# Lecture Notes: A Nanobody Against the Cold-Shock Protein CspA

The target is CspA, a cold-shock DNA-binding domain-containing protein from Nitrososphaerota.

Target sequence: MPNFCMILSLYAQLMVYTWCFLRNFNMETGTVKWFNQRKGFGFIEREGEAKDLFVHQTEVEGNIRDGDKVEFDIGESEKGPNATKVKRVE

Starting nanobody, the binder: QVQLQESGGGLVQAGGSLRLSCAASGNTSGILYMGWYRQAPGKERELVAGINSFGGIDYADSVKGRFTISRDNAKNTVYLQMNSLKPEDTAVYYCAVDVLLAGDERGYYEYWGQGTQVTVSS

Co-folded model of the target and the binder:
């Protein structure tokens, strides 16, 4: 007979894997190349990427400055990819 | 590409007024910020006033209350109304724009005008 506890455990594992996978799929890290506080935008550089990633202050949680390490999601806009949900990390 | 055409500079007595204009043409849909900067002889270039694409306005402390920046979005033109001018306002005034161009061929660019002389005599 199928083990009911094993079936529930597989669903729970799948839910956890799916949730963790989705949570981390867009998250990247990079370094603030520069951020102009008065103008409210800047760029994030990522190791191994040739093009810097645009960030607008409306996507920044808290404050960021030149040289800060940040984590973020990749978003899309009319003007190409941008950083979203940007926050500073240690 | 964005081209900038400045006008309105000149000589004025202290206490007088001037209005500068800067018309942007070309690929203007990606403009993030339009601003006026100035550079006096022997000094570094400094921001005077700027306006972002959401209408947010910023002024240097030395010009607050005397200068007003405004924008005509239909013409992609930014204006600087300079009132109560002082001899220390004497400088070359530059219009500049920050542009984020779309597509894989383009990125972030700064475009600068040729500059217009403003001279305030005492």
């Amino acid at each position: 007979m199928p083990n009911f506890c094993m079936i529930l455990s597989l669903y729970a594992q799948l839910m956890v894997y799916t949730w963790c996978f989705l949570r981390n799929f867009n998250m990247e890290t990079g370094t603030v190349k520069w951020f102009n506080q008065r103008k409210g935008f800047g760029f994030i550089e990522r190791e191994g990427e040739a093009k810097d990633l645009f960030v607008h202050q409306t996507e920044v949680e808290g404050n960021i400055r030149d040289g800060d390490k940040v984590e973020f999601d990749i978003g899309e806009s009319e003007k190409g990819p941008n950083a979203t949900k940007v926050k500073r990390v240690e | 590409q964005v081209q900038l055409q400045e006008s309105g500079g000149g000589l004025v007595q202290a206490g007088g007024s001037l209005r500068l204009s800067c018309a942007a043409s070309g690929n203007t849909s990606g403009i993030l910020y339009m601003g006026w900067y100035r550079q006096a002889p022997g000094k570094e270039r400094e921001l005077v006033a700027g306006i972002n694409s959401f209408g947010g306005i910023d002024y240097a402390d030395s010009v607050k209350g005397r200068f007003t920046i405004s924008r005509d979005n239909a013409k992609n033109t930014v204006y600087l109304q300079m009132n109560s001018l002082k001899p220390e306002d004497t400088a070359v005034y530059y219009c500049a724009v920050d542009v984020l161009l779309a597509g894989d061929e383009r990125g972030y660019y700064e475009y600068w005008g040729q500059g217009t002389q403003v001279t305030v005599s005492s």

Every structure and every verdict on binding below is computed, taken from how a structure prediction model scores the interface; nothing has been measured. Residues are numbered sequentially along each chain.

## 1. Positions 98 and 101, CDR3

Problem: The first variant carries two edits in CDR3, methionine in place of Asp98 and aspartate in place of Leu101. In the baseline, Asp98 forms a salt bridge with the target's Lys39 and also lies against its Phe41, while Leu101 makes only slight contact with the target's Lys79. Is predicted binding stronger or weaker?

Solution: Weaker, by a large predicted margin. The model no longer finds a placement it trusts, so there are no new contacts to read. Losing the negative charge opposite Lys39 is a likely factor, but with two edits made together neither can be blamed alone. The baseline stays as it was.

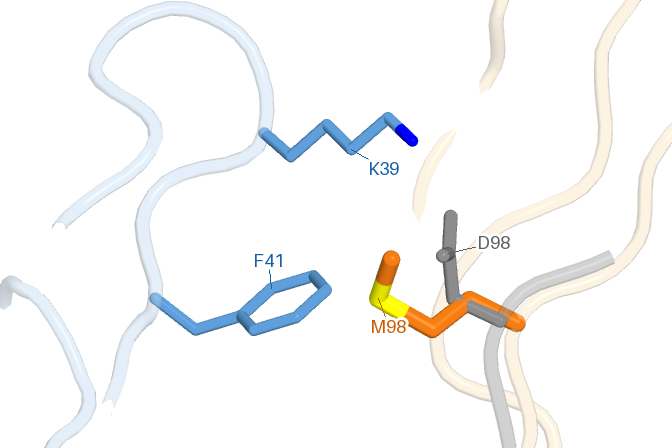
Close-up of methionine in place of Asp98, laid onto the earlier design's pose, with the old side chain gray, the new one orange, and the target's Lys39 and Phe41 blue. In every panel, a dashed line is a polar contact in that particular model; a bond that most other predictions lack is treated as absent in the text.

## 2. Position 32, CDR1

Problem: The next edit is tryptophan in place of Leu32. This CDR1 leucine rests on two target aromatics, Phe41 and Phe54. Is the variant a predicted upgrade over the baseline?

Solution: No, it's a large predicted downgrade. Again the model offers no reliable pose. Tryptophan is hydrophobic too, so the problem is probably its size: the space that holds leucine may not admit a double ring. Leu32 stays.

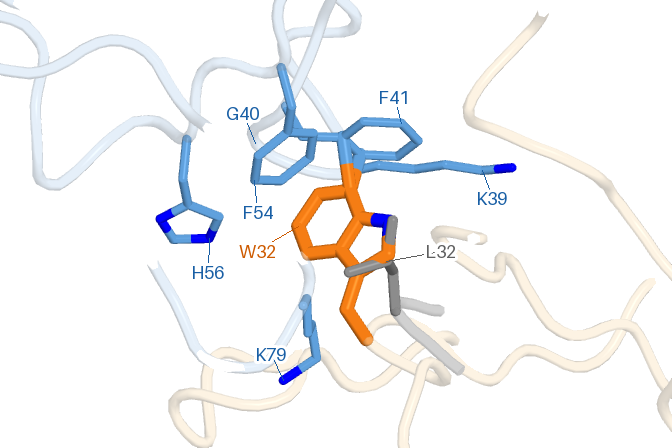
Close-up of tryptophan in place of Leu32, with the target's Lys39, Phe41, Phe54 and His56 among the residues drawn.

## 3. Positions 33 and 58, CDR1 and CDR2

Problem: Two edits come together: glutamine in place of Tyr33 in CDR1, and glutamate in place of Asp58 in CDR2. Tyr33 lies against the target's Lys39, and Asp58 pairs with its Arg38 in a salt bridge. Does the pair favour or disfavour predicted binding?

Solution: It does neither; the prediction is about level. The nanobody takes up a different pose, in which Gln33 sits on the target's Phe41 and Glu58 moves to His56 and Gln57, hydrogen bonding to both. The new contacts seem to make up for the old ones, though the separate effects can't be told apart. The baseline is unchanged.

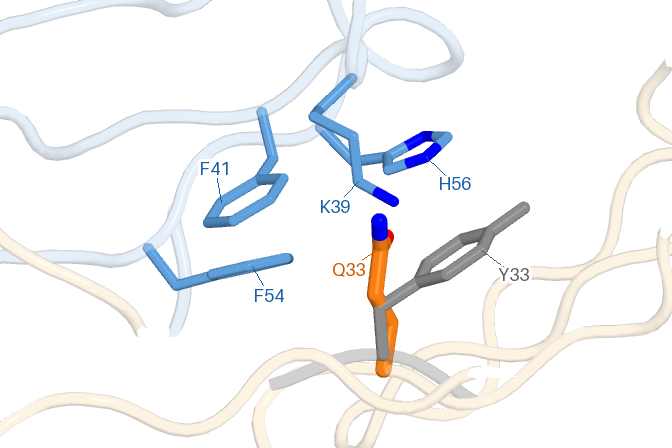
Close-up of glutamine in place of Tyr33, with the old binder laid onto the new pose and the target's Lys39, Phe41, Phe54 and His56 drawn.

## 4. Position 54, CDR2

Problem: Here the edit is valine in place of the nanobody's own Phe54, a CDR2 residue that lies against the target's His56. Is predicted binding gained or reduced?

Solution: Gained, by a clear predicted step. Val54 itself touches the target only lightly, near His56, Gln57 and Thr58. Its neighbours do more: Asn52 now packs against the target's Lys39 and Ser53 hydrogen bonds to His56, while Tyr37 gives up its hydrogen bond to Lys39. A smaller side chain may let those neighbours come closer. Val54 joins the baseline.

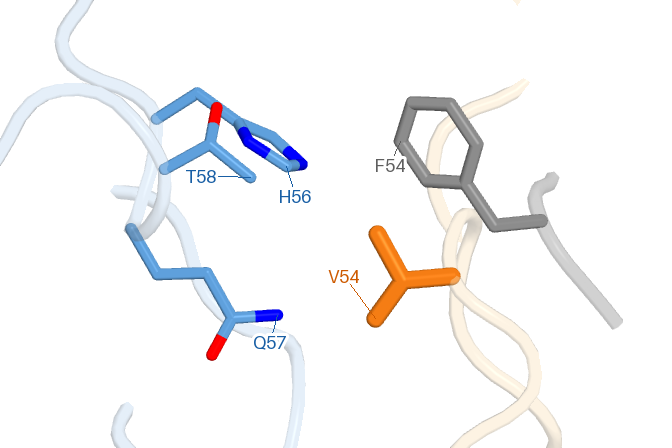
Close-up of valine in place of the nanobody's Phe54, with the target's His56, Gln57 and Thr58 drawn.

## 5. Positions 29 and 100, CDR1 and CDR3

Problem: This variant combines phenylalanine in place of Ser29 in CDR1 with tyrosine in place of Leu100 in CDR3. Ser29 only grazes the target's Lys79; Leu100 packs against its Phe54 and Lys79. Keep the variant or drop it?

Solution: Drop it; predicted binding suffers clearly. Yet the edited residues gain contacts: Phe29 covers the target's Glu78 and Lys79, and Tyr100 reaches Phe43 and hydrogen bonds to the backbone of Pro81. The pose shifts, however, and the contacts from Asn52 to Lys39 and from Ser53 to His56 disappear. Those losses may outweigh the gains, and the two edits can't be judged separately. Ser29 and Leu100 stay.

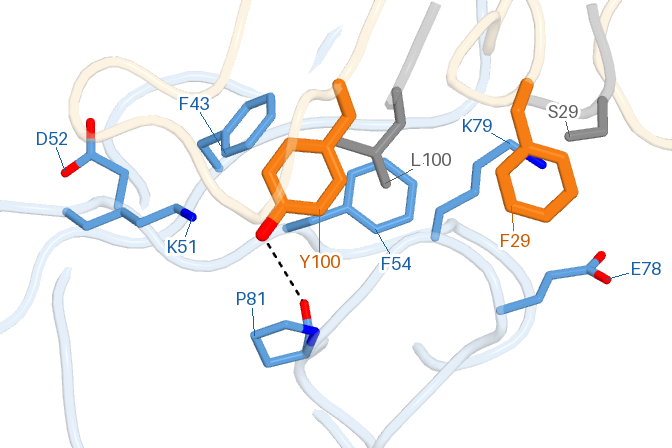
Close-up of phenylalanine in place of Ser29 and tyrosine in place of Leu100, with the target's Phe43, Phe54, Glu78, Lys79 and Pro81 among the residues drawn.

## 6. Position 33, CDR1

Problem: Now Tyr33 is edited alone, with lysine in its place. The tyrosine packs against the target's Lys39. Stronger or weaker predicted binding?

Solution: Weaker, and by a lot in the prediction. No dependable pose comes back. The likely reason is charge: a lysine here would face the target's Lys39, and like charges repel. Tyr33 stays.

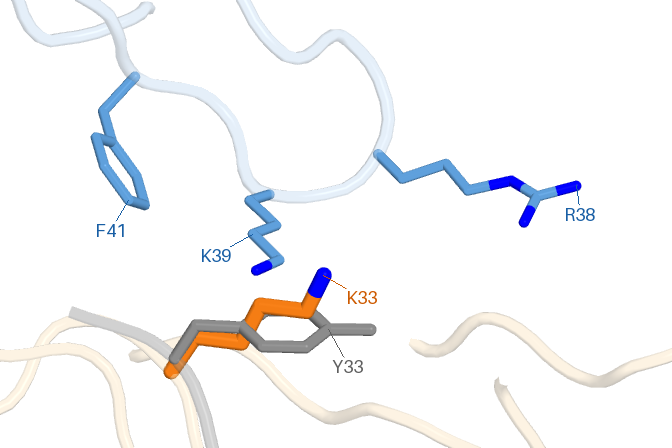
Close-up of lysine in place of Tyr33, laid onto the earlier design's pose, with the target's Arg38, Lys39 and Phe41 drawn.

## 7. Position 98, CDR3

Problem: Position 98 returns, this time by itself, with leucine in place of Asp98. The aspartate still holds its salt bridge to the target's Lys39 and its contact with Phe41. Is this edit a predicted upgrade?

Solution: No, it's a severe predicted downgrade, with no pose the model stands behind. Leucine could still suit Phe41, but it has no charge to offer Lys39, and that is probably what matters. Asp98 stays.

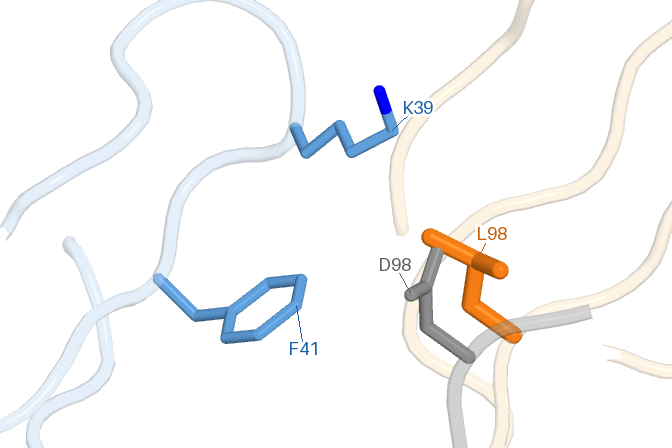
Close-up of leucine in place of Asp98, with the target's Lys39 and Phe41 drawn.

## 8. Position 32, CDR1

Problem: Tryptophan has been tried at position 32; what about something smaller? The edit is valine in place of Leu32, which packs on the target's Phe41 and Phe54. Does it favour or disfavour predicted binding?

Solution: It strongly disfavours predicted binding. Val32 keeps Phe41 and meets Lys79, but loses Phe54. Elsewhere Leu100 gains Phe43, while Asn52 and Ser53 lose their contacts with Lys39 and His56. Valine is probably too short to fill leucine's place. Leu32 stays.

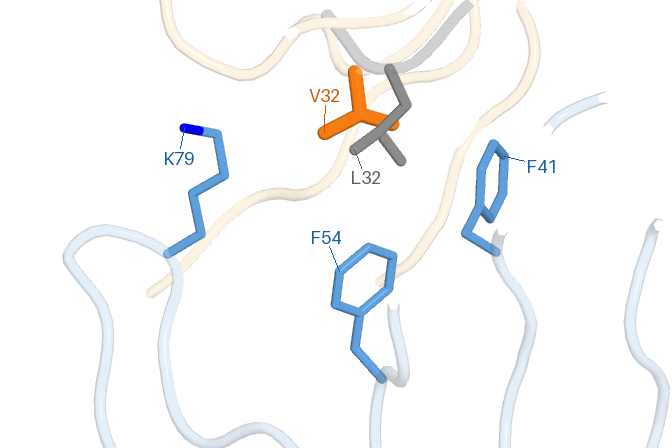
Close-up of valine in place of Leu32, with the target's Phe41, Phe54 and Lys79 drawn.

## 9. Position 53, CDR2

Problem: The edit is arginine in place of Ser53, the CDR2 residue hydrogen bonded to the target's His56. Is predicted binding gained or reduced?

Solution: Reduced, and heavily, in the prediction. Arg53 still hydrogen bonds to His56, but Asn52 no longer packs against Lys39. Perhaps the much larger side chain disturbs its neighbour. Ser53 stays.

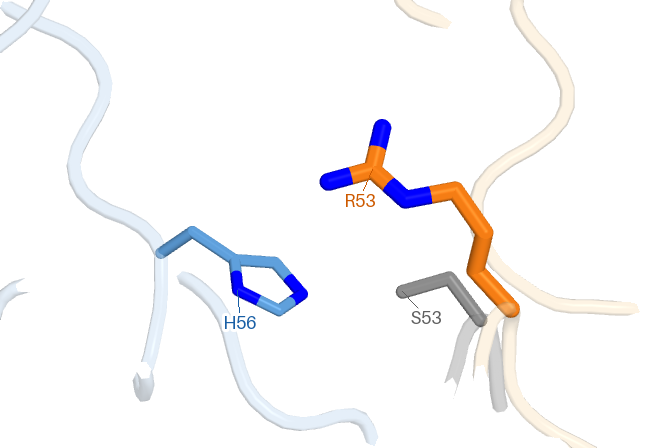
Close-up of arginine in place of Ser53, with the target's His56 drawn.

## 10. Position 53, CDR2

Problem: Same serine, same hydrogen bond to the target's His56, but now leucine in place of Ser53. Keep the variant or drop it?

Solution: Drop it; predicted binding is plainly worse. Leu53 scarcely meets His56, and its side chain can't hydrogen bond. Leu100 picks up Phe43, but Asn52 again loses Lys39. The baseline keeps Ser53.

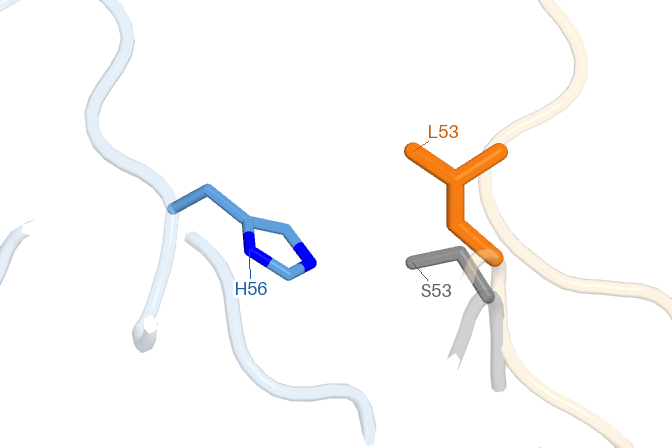
Close-up of leucine in place of Ser53, with the target's His56 drawn.

## 11. Positions 33 and 98, CDR1 and CDR3

Problem: Two arginines arrive at once, one in place of Tyr33 and one in place of Asp98. Both original residues pack against the target's Lys39, and Asp98 also forms a salt bridge with it. Stronger or weaker predicted binding?

Solution: Weaker, by a wide predicted margin, and the model can't place the nanobody with confidence. Two positive charges beside a lysine should repel it, though the variant doesn't show how much each contributes. Both original residues stay.

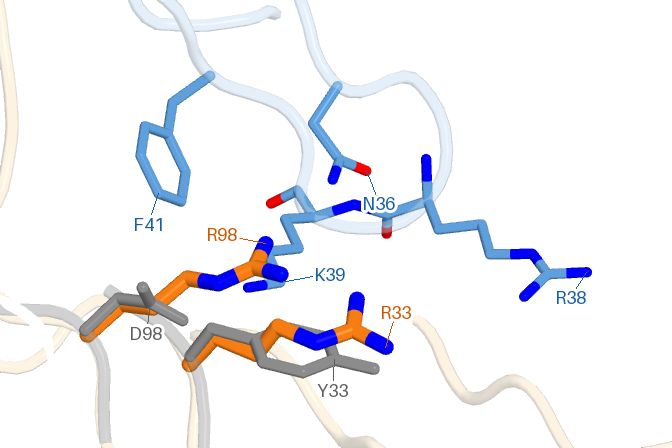
Close-up of arginines in place of Tyr33 and Asp98, laid onto the earlier design's pose, with the target's Asn36, Arg38, Lys39 and Phe41 drawn.

## 12. Position 108, CDR3

Problem: The edit is valine in place of Tyr108, a CDR3 residue packed against the target's Trp34, Phe41 and Phe43. Is it a predicted upgrade over the baseline?

Solution: Yes, it's a clear predicted upgrade. Val108 leaves Trp34 but sits among Phe41, Phe43 and Phe54. Glu110 gains a salt bridge with the target's Lys39, while Asn52 loses its packing there and Asp58 its salt bridge with Arg38. A compact, wholly nonpolar side chain may suit this aromatic cluster better. Val108 joins Val54 in the baseline.

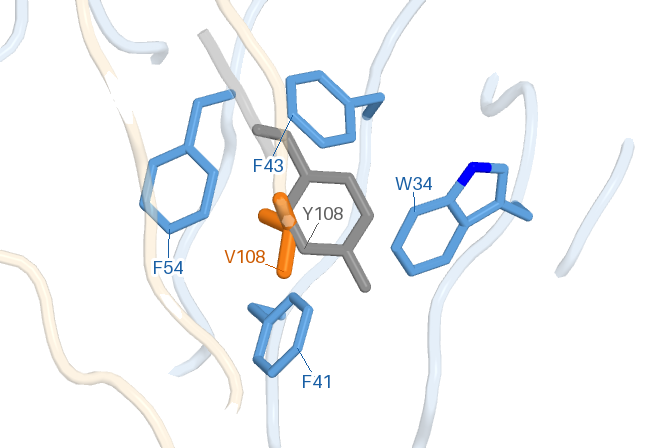
Close-up of valine in place of Tyr108, with the target's Trp34, Phe41, Phe43 and Phe54 drawn.

## 13. Position 104, CDR3

Problem: Next comes leucine in place of Asp104, whose backbone hydrogen bonds to the target's Lys51. Does the edit favour or disfavour predicted binding?

Solution: It does neither; the prediction hardly moves. Leu104 makes the same hydrogen bond, as might be expected when the backbone rather than the side chain is responsible. Asn52 regains its contact with Lys39, without a visible benefit. Asp104 stays.

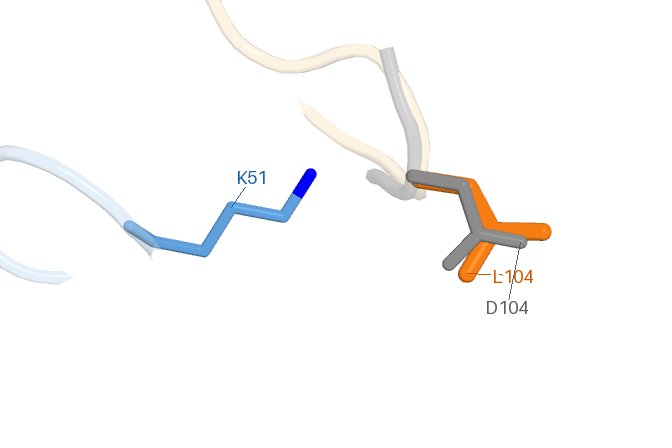
Close-up of leucine in place of Asp104, with the target's Lys51 drawn.

## 14. Position 53, CDR2

Problem: Arginine in place of Ser53 is tried again, now alongside Val108. The serine still hydrogen bonds to the target's His56. Is predicted binding gained or reduced?

Solution: Reduced, clearly, though the predicted drop is less severe than before. Arg53 now packs against His56 without the hydrogen bond. A small side chain still seems to fit better here. Ser53 stays.

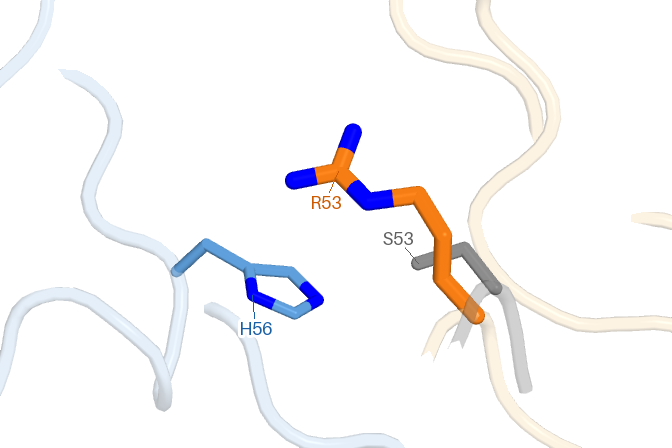
Close-up of arginine in place of Ser53 in the later baseline, with the target's His56 drawn.

## 15. Positions 58 and 106, CDR2 and CDR3

Problem: This variant pairs phenylalanine in place of Asp58 with aspartate in place of Arg106. Asp58 now only packs against the target's Arg38. Arg106, in CDR3, packs on Gly80 and Pro81 and hydrogen bonds to the backbone of Lys79 and Pro81. Keep it or drop it?

Solution: Keep it; predicted binding clearly improves. Phe58 still packs on Arg38, and Asp106 forms a salt bridge with the target's Lys51. Tyr33 and Asn52 both reach Arg38, and Asn52 also packs on Lys39. Opposite charges meeting at Lys51 are a plausible contributor, but the edits came together and share the credit. Both join the baseline.

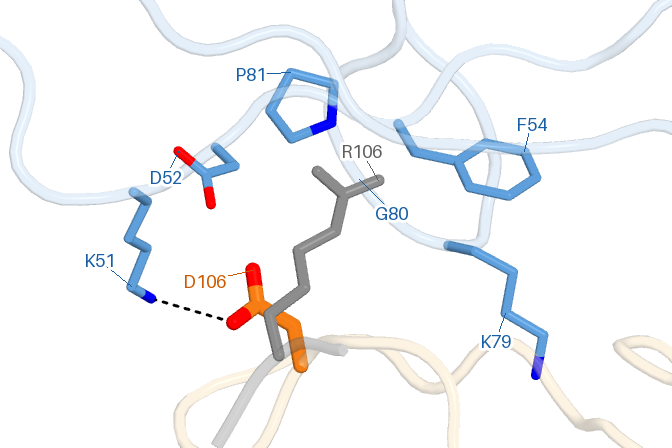
Close-up of aspartate in place of Arg106, with the target's Lys51, Phe54, Lys79, Gly80 and Pro81 among the residues drawn.

## 16. Position 57, CDR2

Problem: The edit is threonine in place of Ile57, a CDR2 residue with no steady contact with the target. Stronger or weaker predicted binding?

Solution: Neither; about equal in the prediction. Thr57 has no steady contact either, which fits the flat result. Ile57 stays.

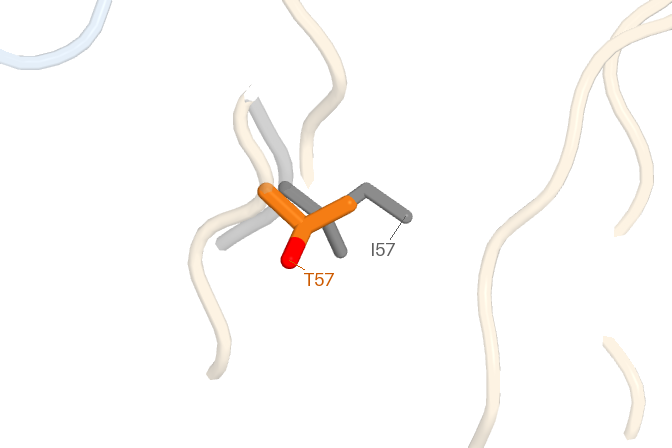
Close-up of threonine in place of Ile57, where no target residue is close enough to be drawn.

## 17. Position 102, CDR3

Problem: Last, valine in place of Ala102, a CDR3 residue packed against the target's Lys79. Is it a predicted upgrade?

Solution: No, it's a plain predicted downgrade. Val102 packs on the same lysine, so the contacts don't explain the loss. Ala102 stays.

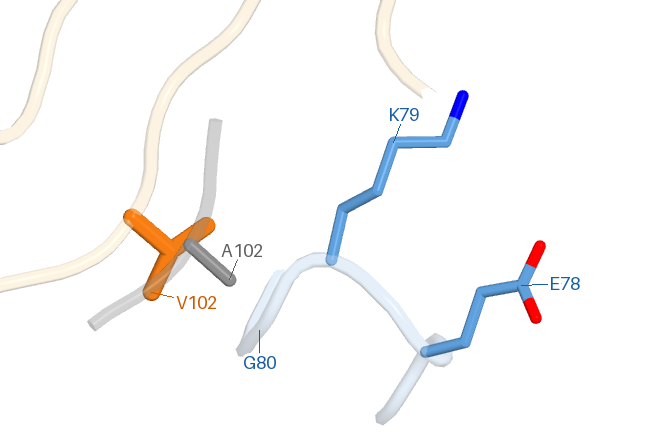
Close-up of valine in place of Ala102, with the target's Glu78, Lys79 and Gly80 drawn.

## The best design

The overall best is the variant from problem 15, with Val54, Phe58, Asp106 and Val108. It is predicted to bind far better than the starting nanobody, and the model is moderately confident in its interface.

Final nanobody: QVQLQESGGGLVQAGGSLRLSCAASGNTSGILYMGWYRQAPGKERELVAGINSVGGIFYADSVKGRFTISRDNAKNTVYLQMNSLKPEDTAVYYCAVDVLLAGDEDGVYEYWGQGTQVTVSS

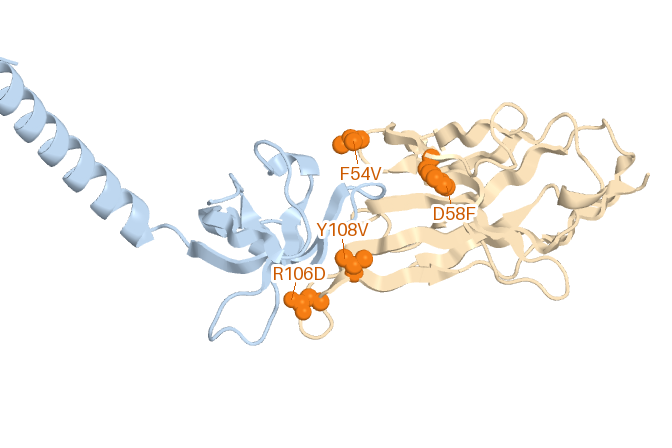
The whole final complex, with the target pale blue, the binder pale orange, and the side chains that differ from the start shown as orange spheres.

## What this target wants from a binder

The predictions favor a nanobody that answers two features of CspA: a cluster of aromatics and a set of positive charges around it.

For the aromatics, Phe41, Phe43 and Phe54, they favor nonpolar side chains of the right size. At position 32 that means leucine, since both tryptophan and valine fare much worse. At 108, valine is preferred to tyrosine. Leu100 also serves here, though its replacement was tested only alongside another edit.

For the charges, they favor aspartate at 98, facing Lys39; leucine alone there is very costly, and the variants with methionine or arginine, each paired with another edit, fail too. Aspartate at 106, facing Lys51, looks helpful, but it arrived with Phe58, so its own share is unknown. Tyr33 suits the area beside Lys39 and Arg38. Lysine there is very damaging, so added positive charge is best avoided.

Near His56, small is favored: serine at 53 over arginine or leucine, and valine at 54 over phenylalanine. Ala102, against Lys79, is also better left small. Positions 57 and 104 tolerate the changes tried, so they offer little leverage on predicted binding.